Biochemist: The target is mitochondrial glutaredoxin-2 from jawed vertebrates: MGNSIPTSSGVLSSEACTKFIMDVVSHNCIVIFSKTTCPYCKMAKNVFNDIGAAYKVIELDQHEDGKQLQDVLAAMTGERTVPRVFVNGNCIGGGSATKELHQKGRLVPLIEQCAPCCTGKAESAGRGLPESHKL

The starting nanobody is: QVQLVESGGGLVQPGGSLRLSCAASGFDISKSDMYWVRQPPGKGLEWVSGIVGPDGTQIYADSVEGRFTIIRDNDKKMVYLQMTSLKTEDTAVYYCAKGDGQSAGGPFDYEGQGTQVTVSS

Where do they meet?

Structural biologist: Numbering each chain sequentially, without an antibody scheme, the site centres on target P39, Y40, K42 and M43, all in a helix, and extends to K99 and Q103. Every structure and binding change here is computed from predicted interfaces, and none is measured.

Biochemist: What does G105D in the binder do?

Structural biologist: The modelled interface improves, making this the incumbent, the design later steps build on. Glycine only grazes target V82, whereas aspartate forms a salt bridge with target K35. That charge pair apparently outweighs the lost packing of binder S103 against target Y40.

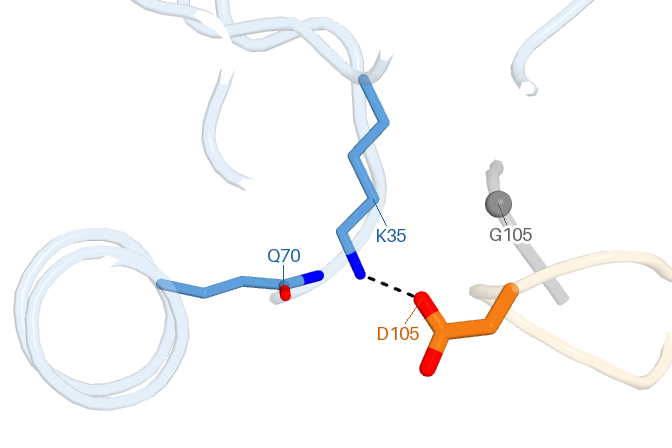
G105D with target K35 and Q70, showing the old side chain in gray, the new in orange and target residues in blue. In every panel, a dashed line is a polar contact in that particular model; some don't hold up in repeat predictions, and the text doesn't count them.

Biochemist: And D33N?

Structural biologist: It ranks lower and is dropped. Asparagine still hydrogen-bonds to target Y40 but no longer packs against it here. The charged aspartate may be the better partner for a tyrosine hydroxyl.

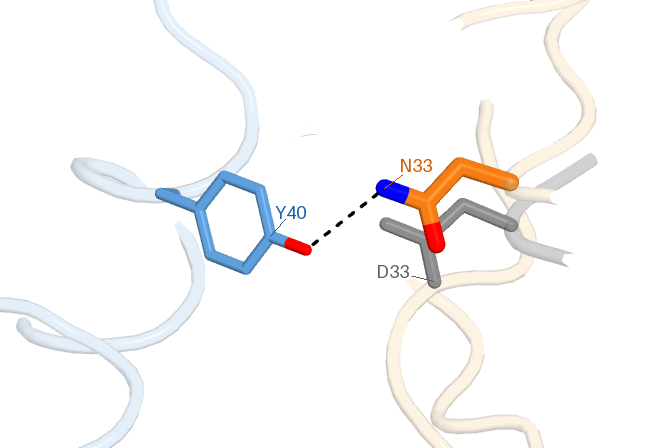
D33N beside target Y40.

Biochemist: What about S32N/V52I?

Structural biologist: Predicted affinity is about the same, so the incumbent stays. Binder position 32 has no consistent target contact either way. Isoleucine at 52 keeps valine's packing against target Y40 and also reaches M43.

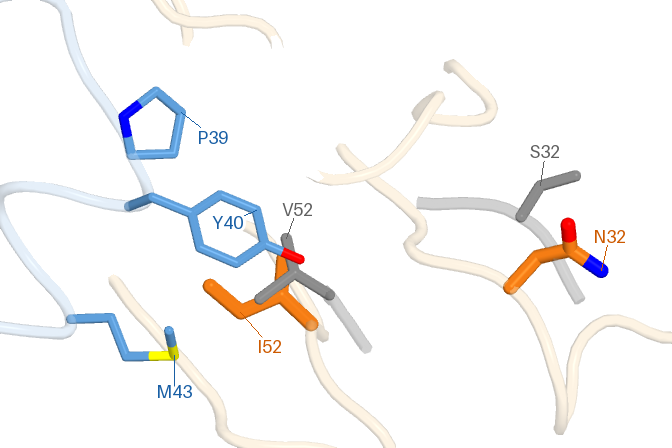
S32N/V52I with target P39, Y40 and M43.

Biochemist: How does D105Y fare?

Structural biologist: The modelled interface deteriorates, and D105 remains. Tyrosine gives up the salt bridge to target K35 and finds no lasting partner, while binder W47 loses its packing against target T37. This suggests that charge serves the position better than bulk.

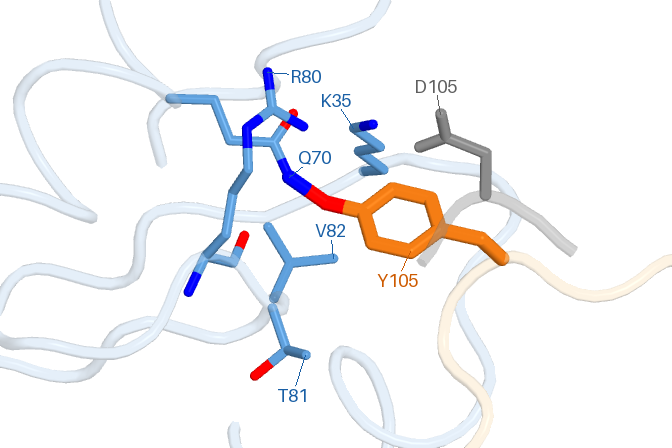
D105Y with target K35, Q70, R80, T81 and V82.

Biochemist: And V52I alone?

Structural biologist: It ranks about level and is not kept. The extra methylene again adds target M43 to the Y40 contact, without evident benefit.

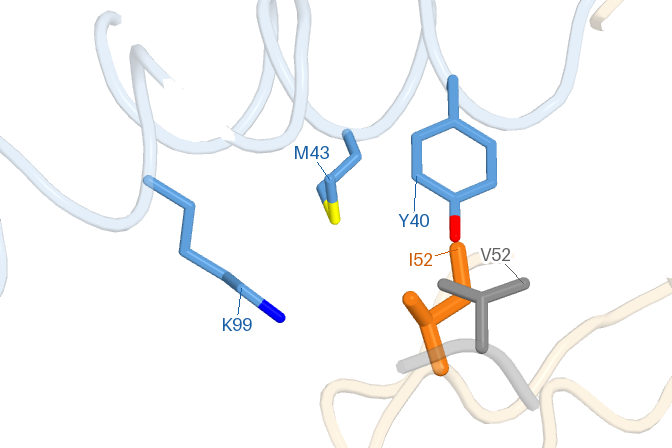
V52I with target Y40, M43 and K99.

Biochemist: The next step is Q102E. What happens?

Structural biologist: Predicted affinity is far higher, and this becomes the incumbent. Glutamine has no stable contact, but glutamate packs against target Y40 and G94 and hydrogen-bonds to the backbones of G95 and S96 and the S96 side chain. Those two residues begin a helix, where exposed backbone NH groups probably welcome a negative charge. The neighbouring binder backbone engages too: S103 hydrogen-bonds to the backbone of target V82, and A104 to target K35 and Q70.

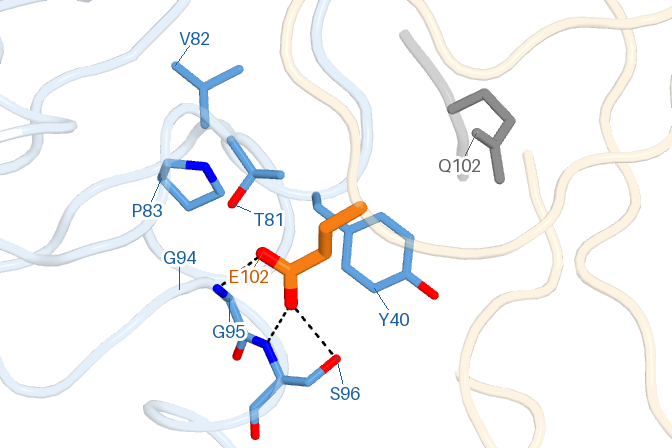
Q102E, with the old binder laid onto the new pose, among target Y40, T81, V82, P83, G94, G95 and S96.

Biochemist: What does V52I do on this background?

Structural biologist: The ranking hardly moves, so valine stays. Isoleucine once more touches both target Y40 and M43, and either branched side chain seems adequate.

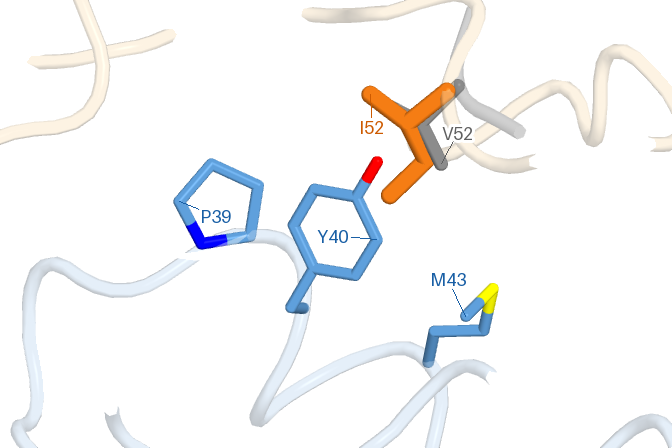
V52I with target P39, Y40 and M43.

Biochemist: And G56A?

Structural biologist: By the model it is about as likely to bind, and the incumbent holds. Neither glycine nor alanine makes a persistent target contact there.

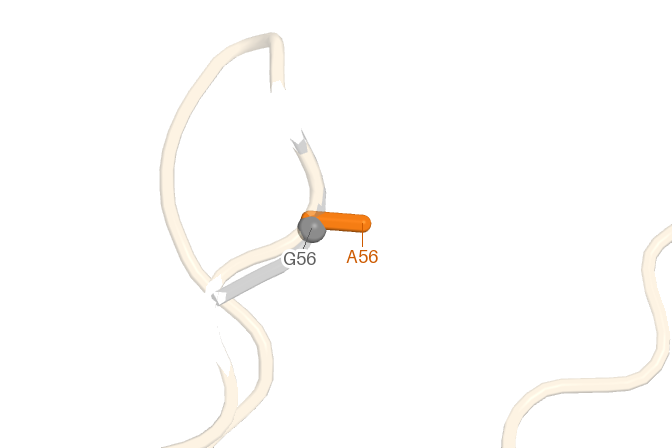
G56A, with no target residue close enough to draw.

Biochemist: What comes of D33Y/D55H?

Structural biologist: The pair ranks far lower and is discarded. Binder Y33 still packs against target Y40 but lacks aspartate's hydrogen bond, and H55 loses the bond to target Q103. Also gone are binder G53's backbone bond to target Y40 and binder T57's packing against target M43. The lost polar contacts plausibly matter, though neither substitution can be blamed separately.

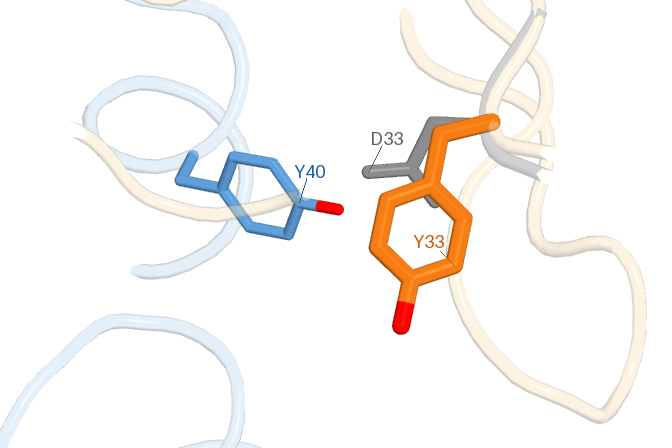
D33Y beside target Y40.

Biochemist: How about A104S?

Structural biologist: Predicted affinity is essentially unchanged, and alanine stays. The backbone bonds to target K35 and Q70 persist, while packing against target R80 gives way to a hydrogen bond with its backbone, seemingly an even trade.

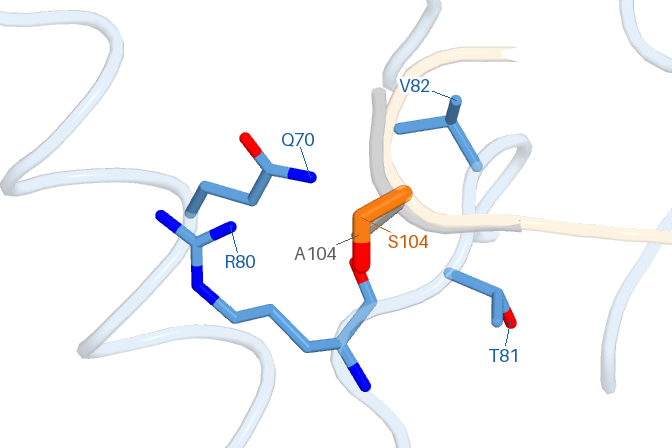
A104S with target Q70, R80, T81 and V82.

Biochemist: And G101M?

Structural biologist: The modelled interface deteriorates sharply, so glycine is retained. Methionine packs against target Y40, which glycine only brushes. But binder E102 loses its contacts with target G94 and G95, and binder S103 its backbone bond to target V82. A large side chain here probably distorts the loop, costing more than it adds.

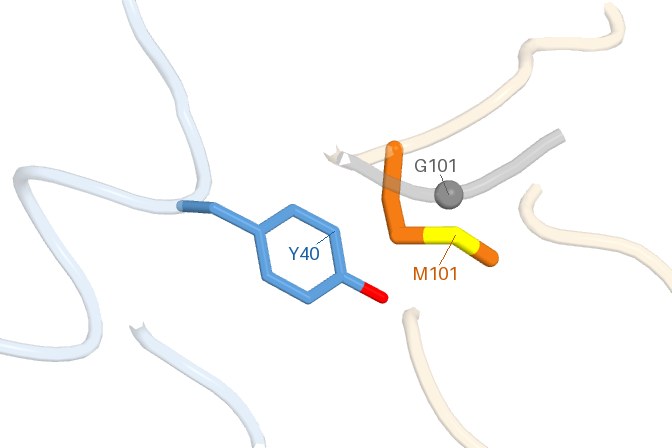
G101M beside target Y40.

Biochemist: What does D33N/G101L give?

Structural biologist: A design far less likely to bind, by the model, and it is set aside. N33 keeps both the hydrogen bond and the packing with target Y40, and the L101 backbone bonds to that tyrosine. However, binder G53 loses its own bond to it, and binder T57 stops packing against target M43 and K99. Crowding at 101 would fit, but D33N is unfavorable alone, so both may contribute.

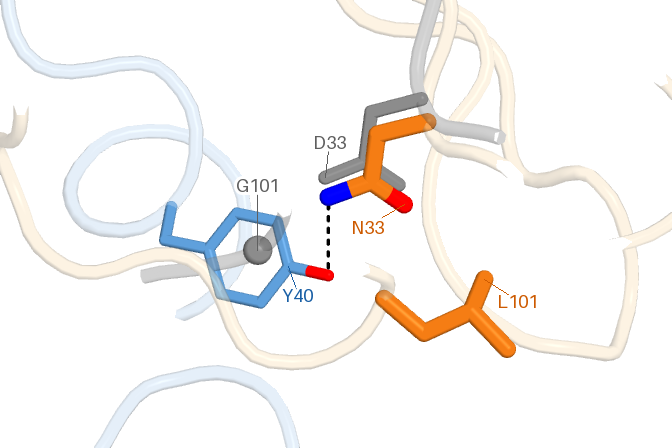
D33N/G101L around target Y40.

Biochemist: What about E102Y?

Structural biologist: Predicted affinity is much lower, and the incumbent stands. Tyrosine packs against target Y40 but makes none of glutamate's contacts with G94, G95 or S96. Binder S103 also loses target V82, and binder A104 loses target Q70 and R80. An aromatic ring apparently cannot replace the carboxylate at the helix start.

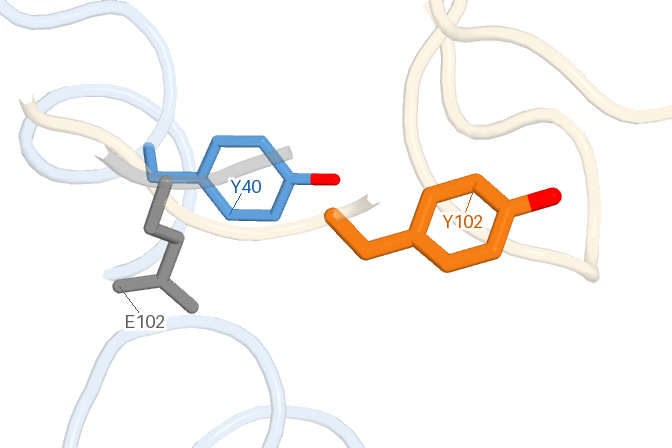
E102Y beside target Y40, with the old binder laid onto the new pose.

Biochemist: And E102T?

Structural biologist: This too ranks far lower, leaving glutamate in place. Threonine merely skims target T81, forfeiting all of glutamate's contacts, and binder S103 and A104 suffer the same losses as with tyrosine. Short and neutral, it presumably cannot anchor the loop.

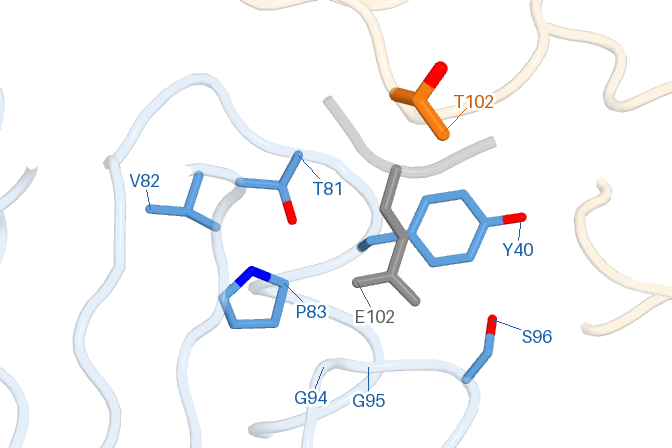
E102T with target Y40, T81, V82, P83, G94, G95 and S96.

Biochemist: How does G56A/G106N fare?

Structural biologist: It ranks higher and becomes the incumbent. Neither position has a consistent target contact before or after, so the contacts do not explain the gain. G56A alone is neutral, which points to G106N or to the combination.

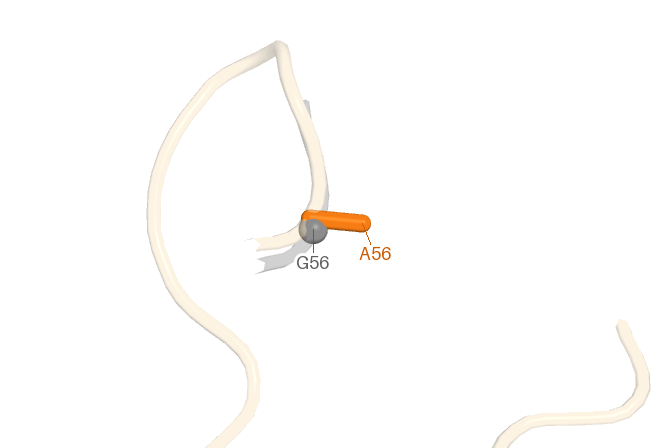
G56A, with no target residue near enough to be shown.

Biochemist: Which design is best overall?

Structural biologist: The one carrying G56A/Q102E/G105D/G106N, which ranks far above the start and has a confidently predicted interface: QVQLVESGGGLVQPGGSLRLSCAASGFDISKSDMYWVRQPPGKGLEWVSGIVGPDATQIYADSVEGRFTIIRDNDKKMVYLQMTSLKTEDTAVYYCAKGDGESADNPFDYEGQGTQVTVSS

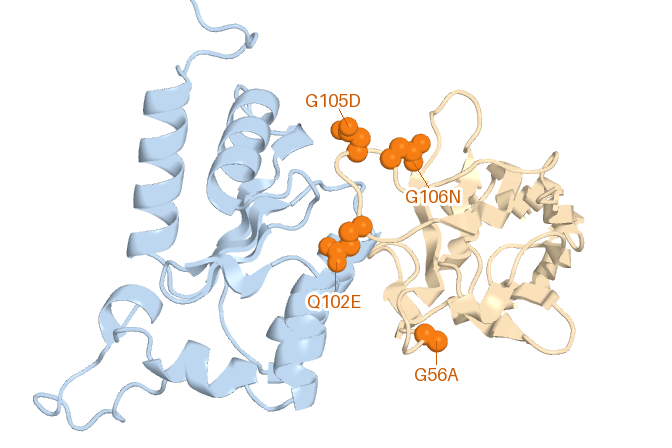
The whole final complex, with the target pale blue, the binder pale orange and side chains that differ from the start as orange spheres.

Biochemist: So what does this target want from a binder?

Structural biologist: The predictions favor well-placed acidic side chains: above all glutamate at 102 against target G95 and S96, then aspartate at 105 for target K35 and at 33 for target Y40. They favor glycine at 101, with the backbone of 103 and 104 bonding to target V82, K35 and Q70. Asparagine at 106 alongside alanine at 56 also helps, for unclear reasons.

The modelled interface further rests on binder Y35, W47, I59 and P107 around target P39, binder D62 and E65 pairing with target K42, and binder D55 bonding to target Q103, although no step isolates these. Valine or isoleucine serves at 52, and alanine or serine at 104. The predictions argue against bulk at 101 and against trading the carboxylates at 33, 102 or 105 for neutral side chains.